# Designing a minibinder against a Clostridium phage tail terminator family protein

The target was a phage tail terminator family protein from Clostridium.

Target sequence: MVAYNDIRNAFKTIITENYNGIPIYDESIQQGFKAPAFFMQLIPINGERENKNSKSRLMMMDVQYFPKDNSTDDAFDVVDGLENLFRDSIDVNGRSLKLEYTQYQTEYDGTGIVLHFNIFINYFELIREEPTGETASEVIVKGV

Starting binder: SPLTRKEIVERANEIIDRMLDVVEKLVKDEEKRKEYLKLIKLIAKNKGQFNEQDLKDMEEILEDWIKEN

Co-folded model of the target and the binder:
């Protein structure tokens, strides 16, 4: 089973390797940072049981970028870069998790430009139940 | 040495074939057959995502099916 922290760390590693020297913060830090900077938030959306032995999970990685000098050109360069990095799949613990699609938008807050780059992840998990027969010693009652 | 993506998919296909054989030859209950075929279909759809642990999990599920039927 792929843990949420493993997924988050995989994204962090890719971004760090491709944007060396730019810090990446978790969602809870809003003070004391300088642009350029990334923020990341993994948002679980859905988990559906498909049957006894399987489920699917849907989640969104929100990658926020605060461009250097409030540069629109820098923000769009990062969009192009992130689209190239996150086209098809991401490897997490040897699993190739499918990236369904990406979206982005820029917002202007009171201090400058913020790029939001959203990556939607959908993946399948096998569920294995433990055998219970021998240790239970209980007998199935016909009168059900 | 780790398996390539292609090798994982090929092994998953081999296990799928064994699962289909179990359903055909050993599983008599209609409702069980439907549930097992549903899982096989989902596995076939998603095998491109698998790692070696997923292959092991598939084999263990297949063993459970054999024991239960």
């Amino acid at each position: 089973m792929v843990a949420y922290n493993d997924i988050r760390n995989a994204f962090k590693t890719i971004i760090t390797e491709n944007y060396n020297g730019i810090p990446i913060y978790d969602e809870s830090i809003q003070q004391g940072f300088k642009a350029p900077a990334f923020f990341m938030q993994l948002i679980p959306i859905n988990g559906e049981r498909e049957n006894k032995n399987s489920k699917s999970r849907l989640m969104m990685m929100d990658v926020q970028y605060f461009p250097k000098d409030n540069s629109t050109d820098d923000a769009f360069d990062v969009v192009d870069g992130l689209e190239n990095l996150f086209r098809d799949s991401i490897d997490v613990n040897g699993r190739s998790l499918k990236l369904e699609y990406t979206q982005y938008q820029t917002e202007y807050d009171g201090t400058g430009i913020v790029l939001h780059f959203n990556i939607f992840i959908n993946y399948f998990e096998l569920i294995r139940e433990e055998p219970t027969g021998e240790t239970a010693s209980e007998v199935i009652v016909k009168g059900v | 040495s780790p398996l390539t993506r292609k090798e994982i998919v090929e092994r998953a296909n081999e296990i799928i074939d064994r699962m289909l054989d179990v359903v055909e030859k050993l599983v008599k209950d209609e409702e069980k057959r439907k549930e097992y075929l549903k899982l096989i279909k989902l596995i076939a759809k998603n095998k491109g995502q698998f790692n070696e642990q997923d292959l092991k999990d598939m084999e263990e599920i297949l063993e459970d099916w054999i024991k239960e039927n």

All structures and binding outcomes described here were computed rather than measured.

## Round 1: I61→A

I61, on the binder's third helix, rested against target N53. The alanine variant was predicted to come out behind the starting design, the current lead. It could not be placed reliably on the target. Alanine probably left a gap where the larger side chain had supported the interface.

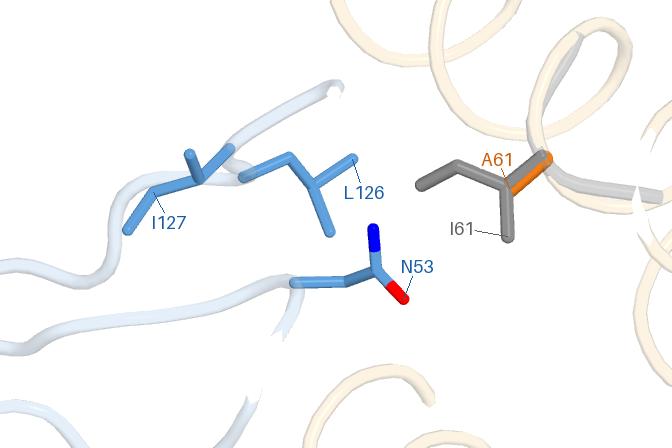
I61→A laid onto the earlier design's pose, with the old side chain gray, the new one orange, and target N53, L126 and I127 blue. Here and below, any dashes link polar atoms that lie close in one sampled model; the text counts only contacts that most of the models share.

## Round 2: L42→Y

L42, on the second helix, lay against target E50 and F124. One would have expected the tyrosine variant to bind more weakly than the current lead. Its placement was uncertain, perhaps because a rigid ring could not fit the space leucine occupied.

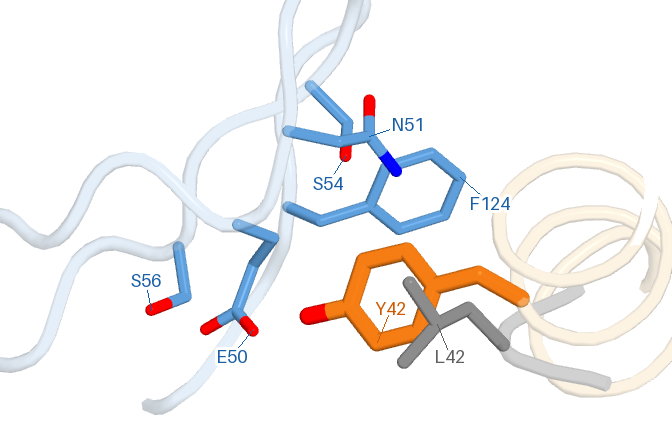
L42→Y beside target E50, S54 and F124.

## Round 3: N51→H

Binder N51, in the loop between the second and third helices, hydrogen-bonded to the backbone of target N93 and touched G94 and R95. Carrying histidine, the binder was predicted to attach less firmly. No dependable binding mode emerged. The imidazole may have been unable to match the amide's geometry so close to the target backbone.

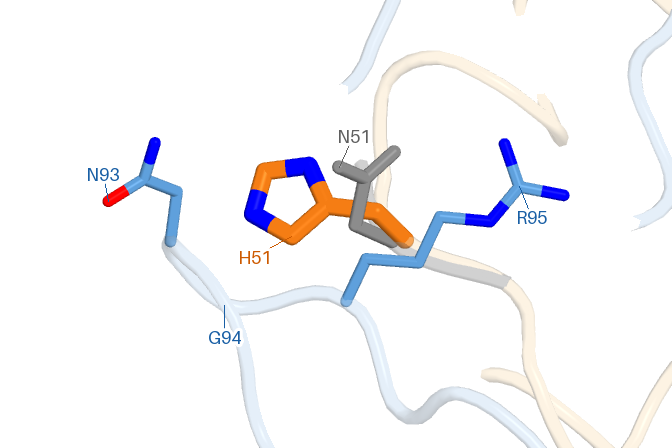
Binder N51→H beside target N93, G94 and R95.

## Round 4: E31→K

E31, on the second helix, had no lasting contact with the target. The lysine variant was modelled as neither stronger nor weaker, and the current lead stayed. Lysine made no stable contact either, so the charge reversal was presumably too remote to matter.

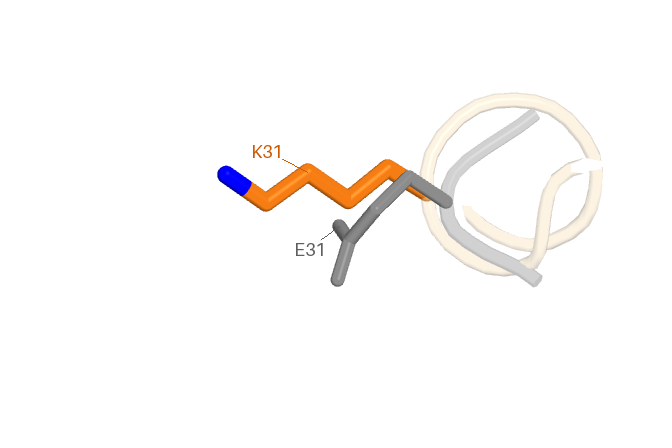
E31→K, with no target residue near enough to draw.

## Round 5: E68→D

E68, near the end of the third helix, only grazed target K52. The computed outcome of shortening it was no change in binding, and the substitution was dropped. Aspartate fell short of the target, and binder Q49 lost a hydrogen bond to target R95. Neither loss appeared to cost much.

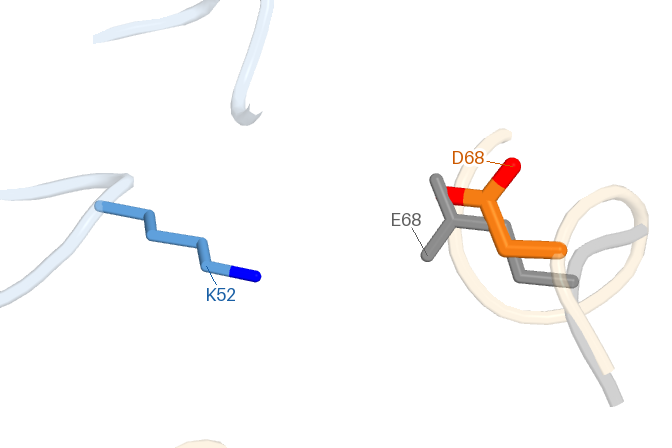
E68→D near target K52.

## Round 6: F50→Y

F50, in the binder's loop, sat against target F124 and L126. Tyrosine was predicted to put the design behind the current lead. The complex became uncertain, although only a hydroxyl had been added. That group may have been crowded, or buried among hydrophobic residues without a hydrogen-bonding partner.

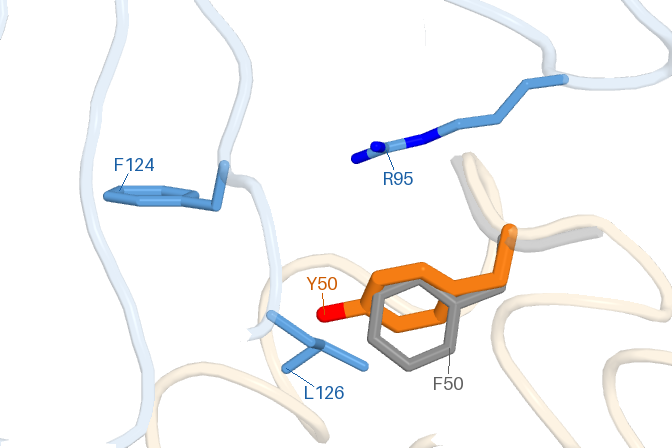
F50→Y beside target R95, F124 and L126.

## Round 7: E68→Q

This substitution removed the charge from the glutamate that brushed target K52. One would have expected the variant to bind just as tightly as the current lead, which was retained. Glutamine found no consistent partner. Together with the aspartate result, this suggested that position 68 contributed little in this design.

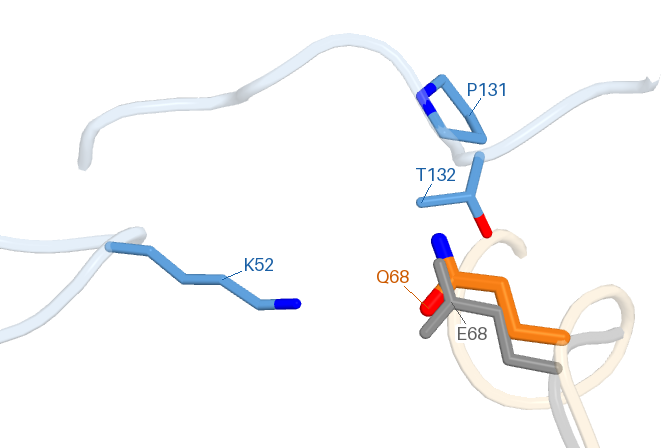
E68→Q near target K52, P131 and T132.

## Round 8: D54→Y

D54, on the third helix, lay against target R95 and formed a salt bridge with it, while sitting near the like-charged target E125. With tyrosine, the binder was predicted to attach less firmly. No reliable pose was found. Losing the salt bridge, adding bulk, or both probably outweighed any relief from repulsion.

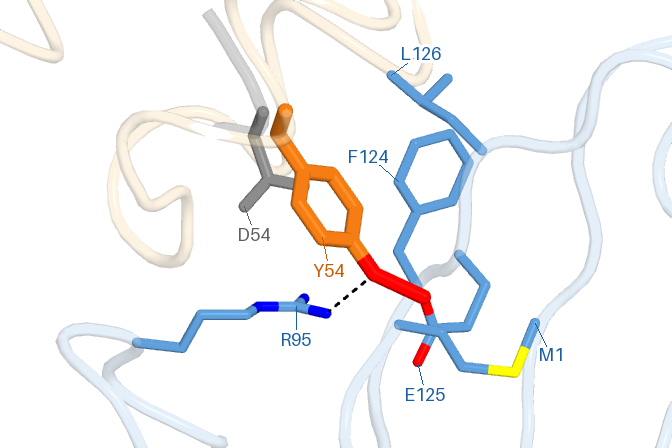
D54→Y among target R95, F124, E125 and L126.

## Round 9: E60→V

E60, on the third helix, leaned on target R128 and made a salt bridge with it. The valine variant was modelled as an equally strong binder and was not kept. Valine still touched R128, and binder D54 no longer sat close to target E125. The salt bridge may have been worth little, as is common for exposed ion pairs.

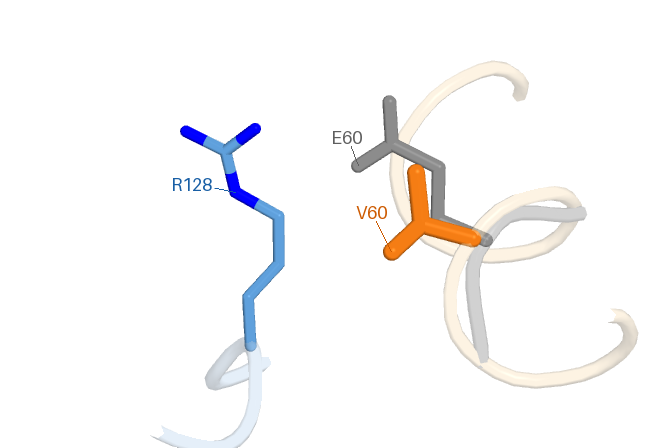
E60→V beside target R128.

## Round 10: D57→L

D57, on the third helix, rested on target L126. With leucine, the computed outcome was an improvement, and this variant became the current lead. Leucine touched the same residue, so the gain probably came from better chemistry. A carboxylate pays to shed water against a hydrophobic side chain, whereas leucine benefits from burial.

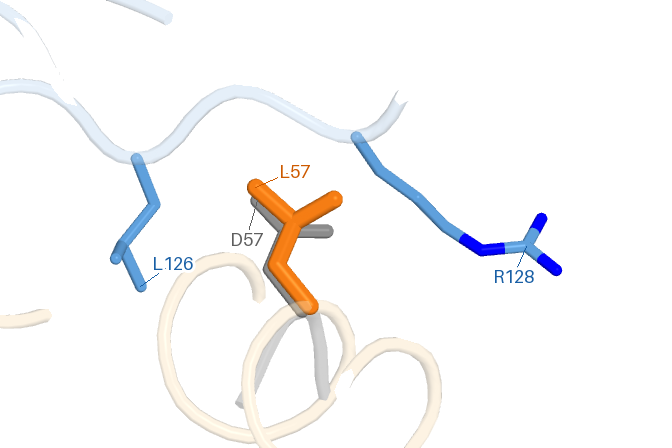
D57→L beside target L126 and R128.

## Round 11: Q49→S

Q49, at the end of the second helix, touched target R95 and S96 and hydrogen-bonded to R95 and to the backbones of S96 and F124. The serine variant was predicted to come out ahead of the current lead, and replaced it. Serine kept the hydrogen bonds to R95 and the backbone pairing with S96, but gave up the packing and the bond to F124. Those contacts did not explain the gain, though a smaller side chain may have let the backbones settle together more easily.

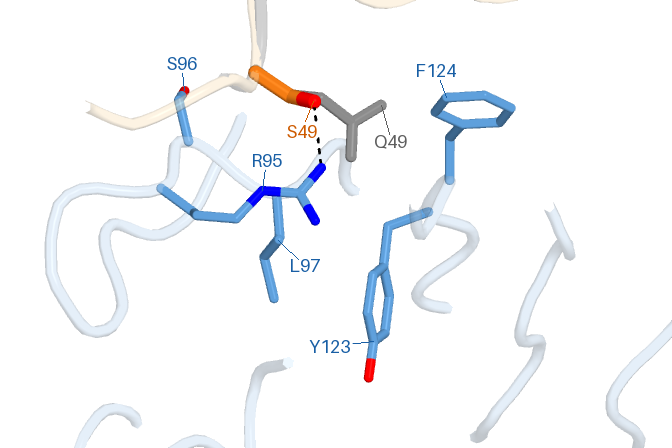
Q49→S beside target R95, S96 and F124.

## Round 12: E35→I

E35, on the second helix, made only glancing contact with target K52. One would have expected the isoleucine variant to bind more weakly than the current lead. Isoleucine did not engage the target, and binder K38 lost its hydrogen bond to the backbone of target E50. The acid may have supplied a loose attraction to K52 that helped position the helix.

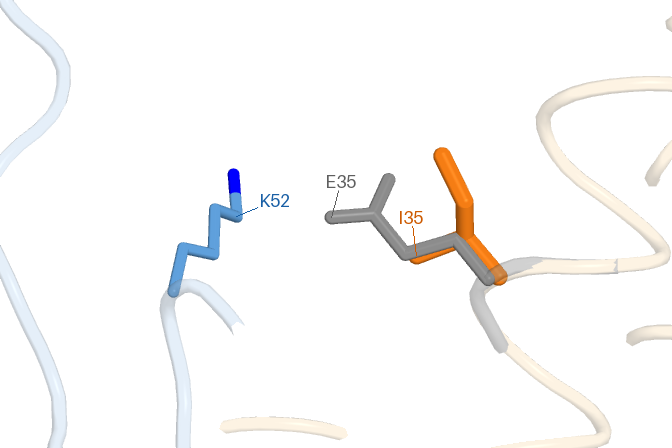
E35→I near target K52.

## Round 13: L57→D

L57 lay against target L126, and this substitution restored the original aspartate with S49 now present. The binder was predicted to attach less firmly, so leucine stayed. Aspartate still reached L126, supporting the inference that hydrophobic character mattered here more than contact alone.

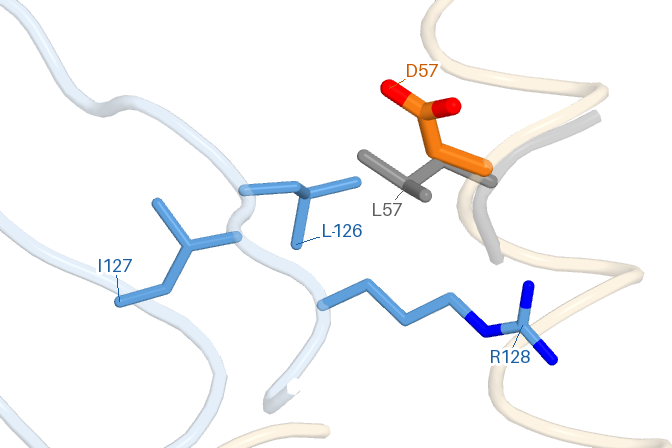
L57→D beside target L126, I127 and R128.

## Round 14: L39→D

L39, on the second helix, touched target N53 in the current lead. The aspartate variant was modelled as by far the stronger binder and became the new lead.

Aspartate hydrogen-bonded to target N51, S54 and the backbone of N53, and nestled against N51, K52 and N53. Binder E35 gained a backbone hydrogen bond to target N51, and both E35 and Y36 settled against target K52, while binder L42 lost contact with target E50. This polar turn offered hydrogen-bond donors that leucine could not use. A short carboxylate probably satisfied them and seated the neighboring helix more closely.

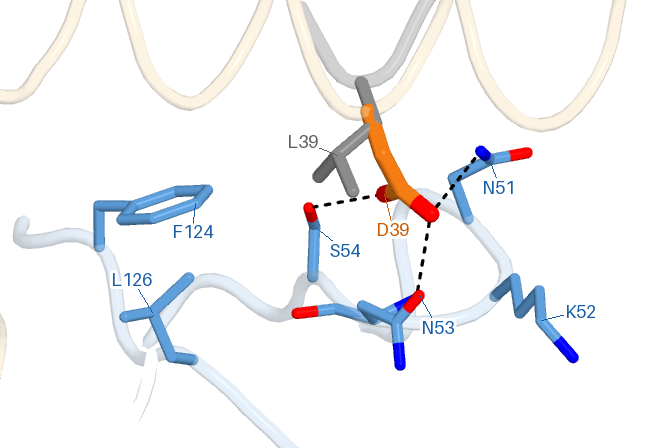
L39→D beside target N51, K52, N53 and S54.

## Round 15: E60→D

E60 still touched target R128 and formed a salt bridge with it. The computed outcome with aspartate was no change, and glutamate was retained. The shorter acid preserved both interactions, perhaps because arginine was flexible enough to follow it.

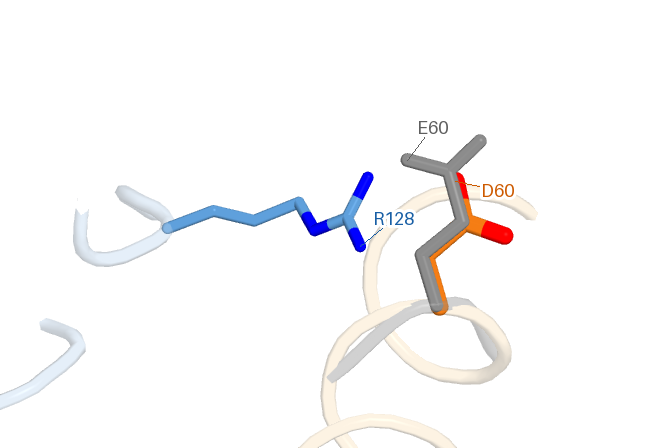
E60→D beside target R128.

## Round 16: K38→A

K38, on the second helix, hydrogen-bonded to the backbone of target E50 and lay against target N51. The alanine variant was predicted to come out level with the current lead and was not adopted. Alanine lost the hydrogen bond and only skimmed N51, while binder L57 lost a contact with target R128. The lysine's bond thus seemed dispensable, at least with D39 present, so its loss was not necessarily what hurt E35→I.

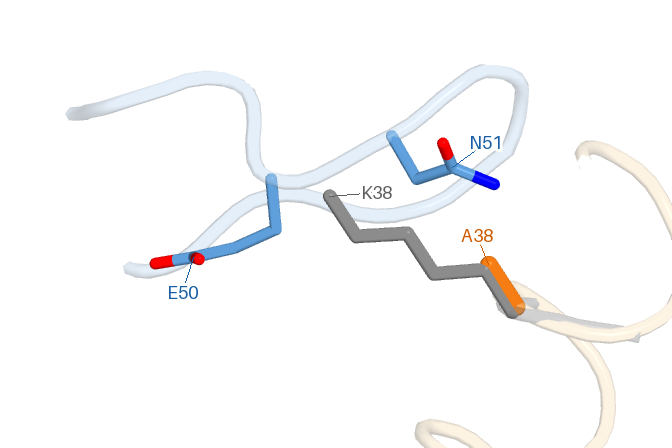
K38→A beside target E50 and N51.

## Round 17: E60→K

This substitution reversed the charge of the glutamate paired with target R128. One would have expected the variant to bind just as tightly as the current lead, which stayed. Lysine still touched R128, despite their like charges. With valine, aspartate and lysine all tolerated, charge at position 60 appeared to matter little.

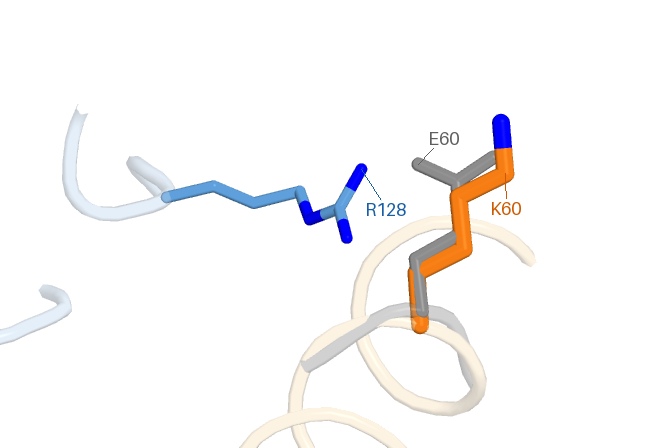
E60→K beside target R128.

## The final design

The best design carried D57→L, Q49→S and L39→D. It had a confidently modelled interface and was predicted to bind far better than the starting binder.

Final binder: SPLTRKEIVERANEIIDRMLDVVEKLVKDEEKRKEYLKDIKLIAKNKGSFNEQDLKLMEEILEDWIKEN

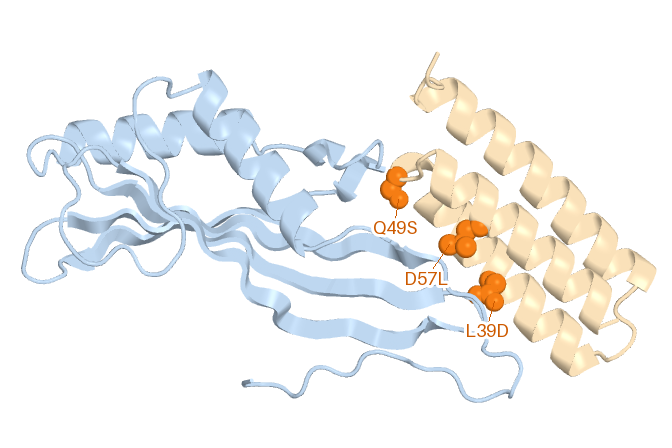
The whole final complex, with the target pale blue, the binder pale orange and the side chains that differ from the start as orange spheres.

## What this target wants from a binder

The predictions favored hydrophobic side chains around target F124 and L126, supplied by binder L42, I43, F50, L57 and I61, the last also touching target N53. Fit seemed important: tyrosine at 42 or 50, alanine at 61 and aspartate at 57 were all disfavored.

Against the target's polar turn from N51 to S54, the predictions favored a short hydrogen-bond acceptor, with aspartate at binder position 39 giving the largest gain. Nearby, glutamate was preferred to isoleucine at 35. Along target N93 to S96, they favored compact polar residues on the binder: serine over glutamine at 49, asparagine over histidine at 51, and aspartate over tyrosine at 54, opposite target R95.

Binder positions 31, 38, 60 and 68 tolerated the substitutions tried, although 68 was varied only before it formed the salt bridge with target K52 seen in the final model. Overall, the predictions favored matching each side chain to the surface beneath it, keeping charge off the hydrophobic patch and avoiding bulky rings in place of compact polar contacts.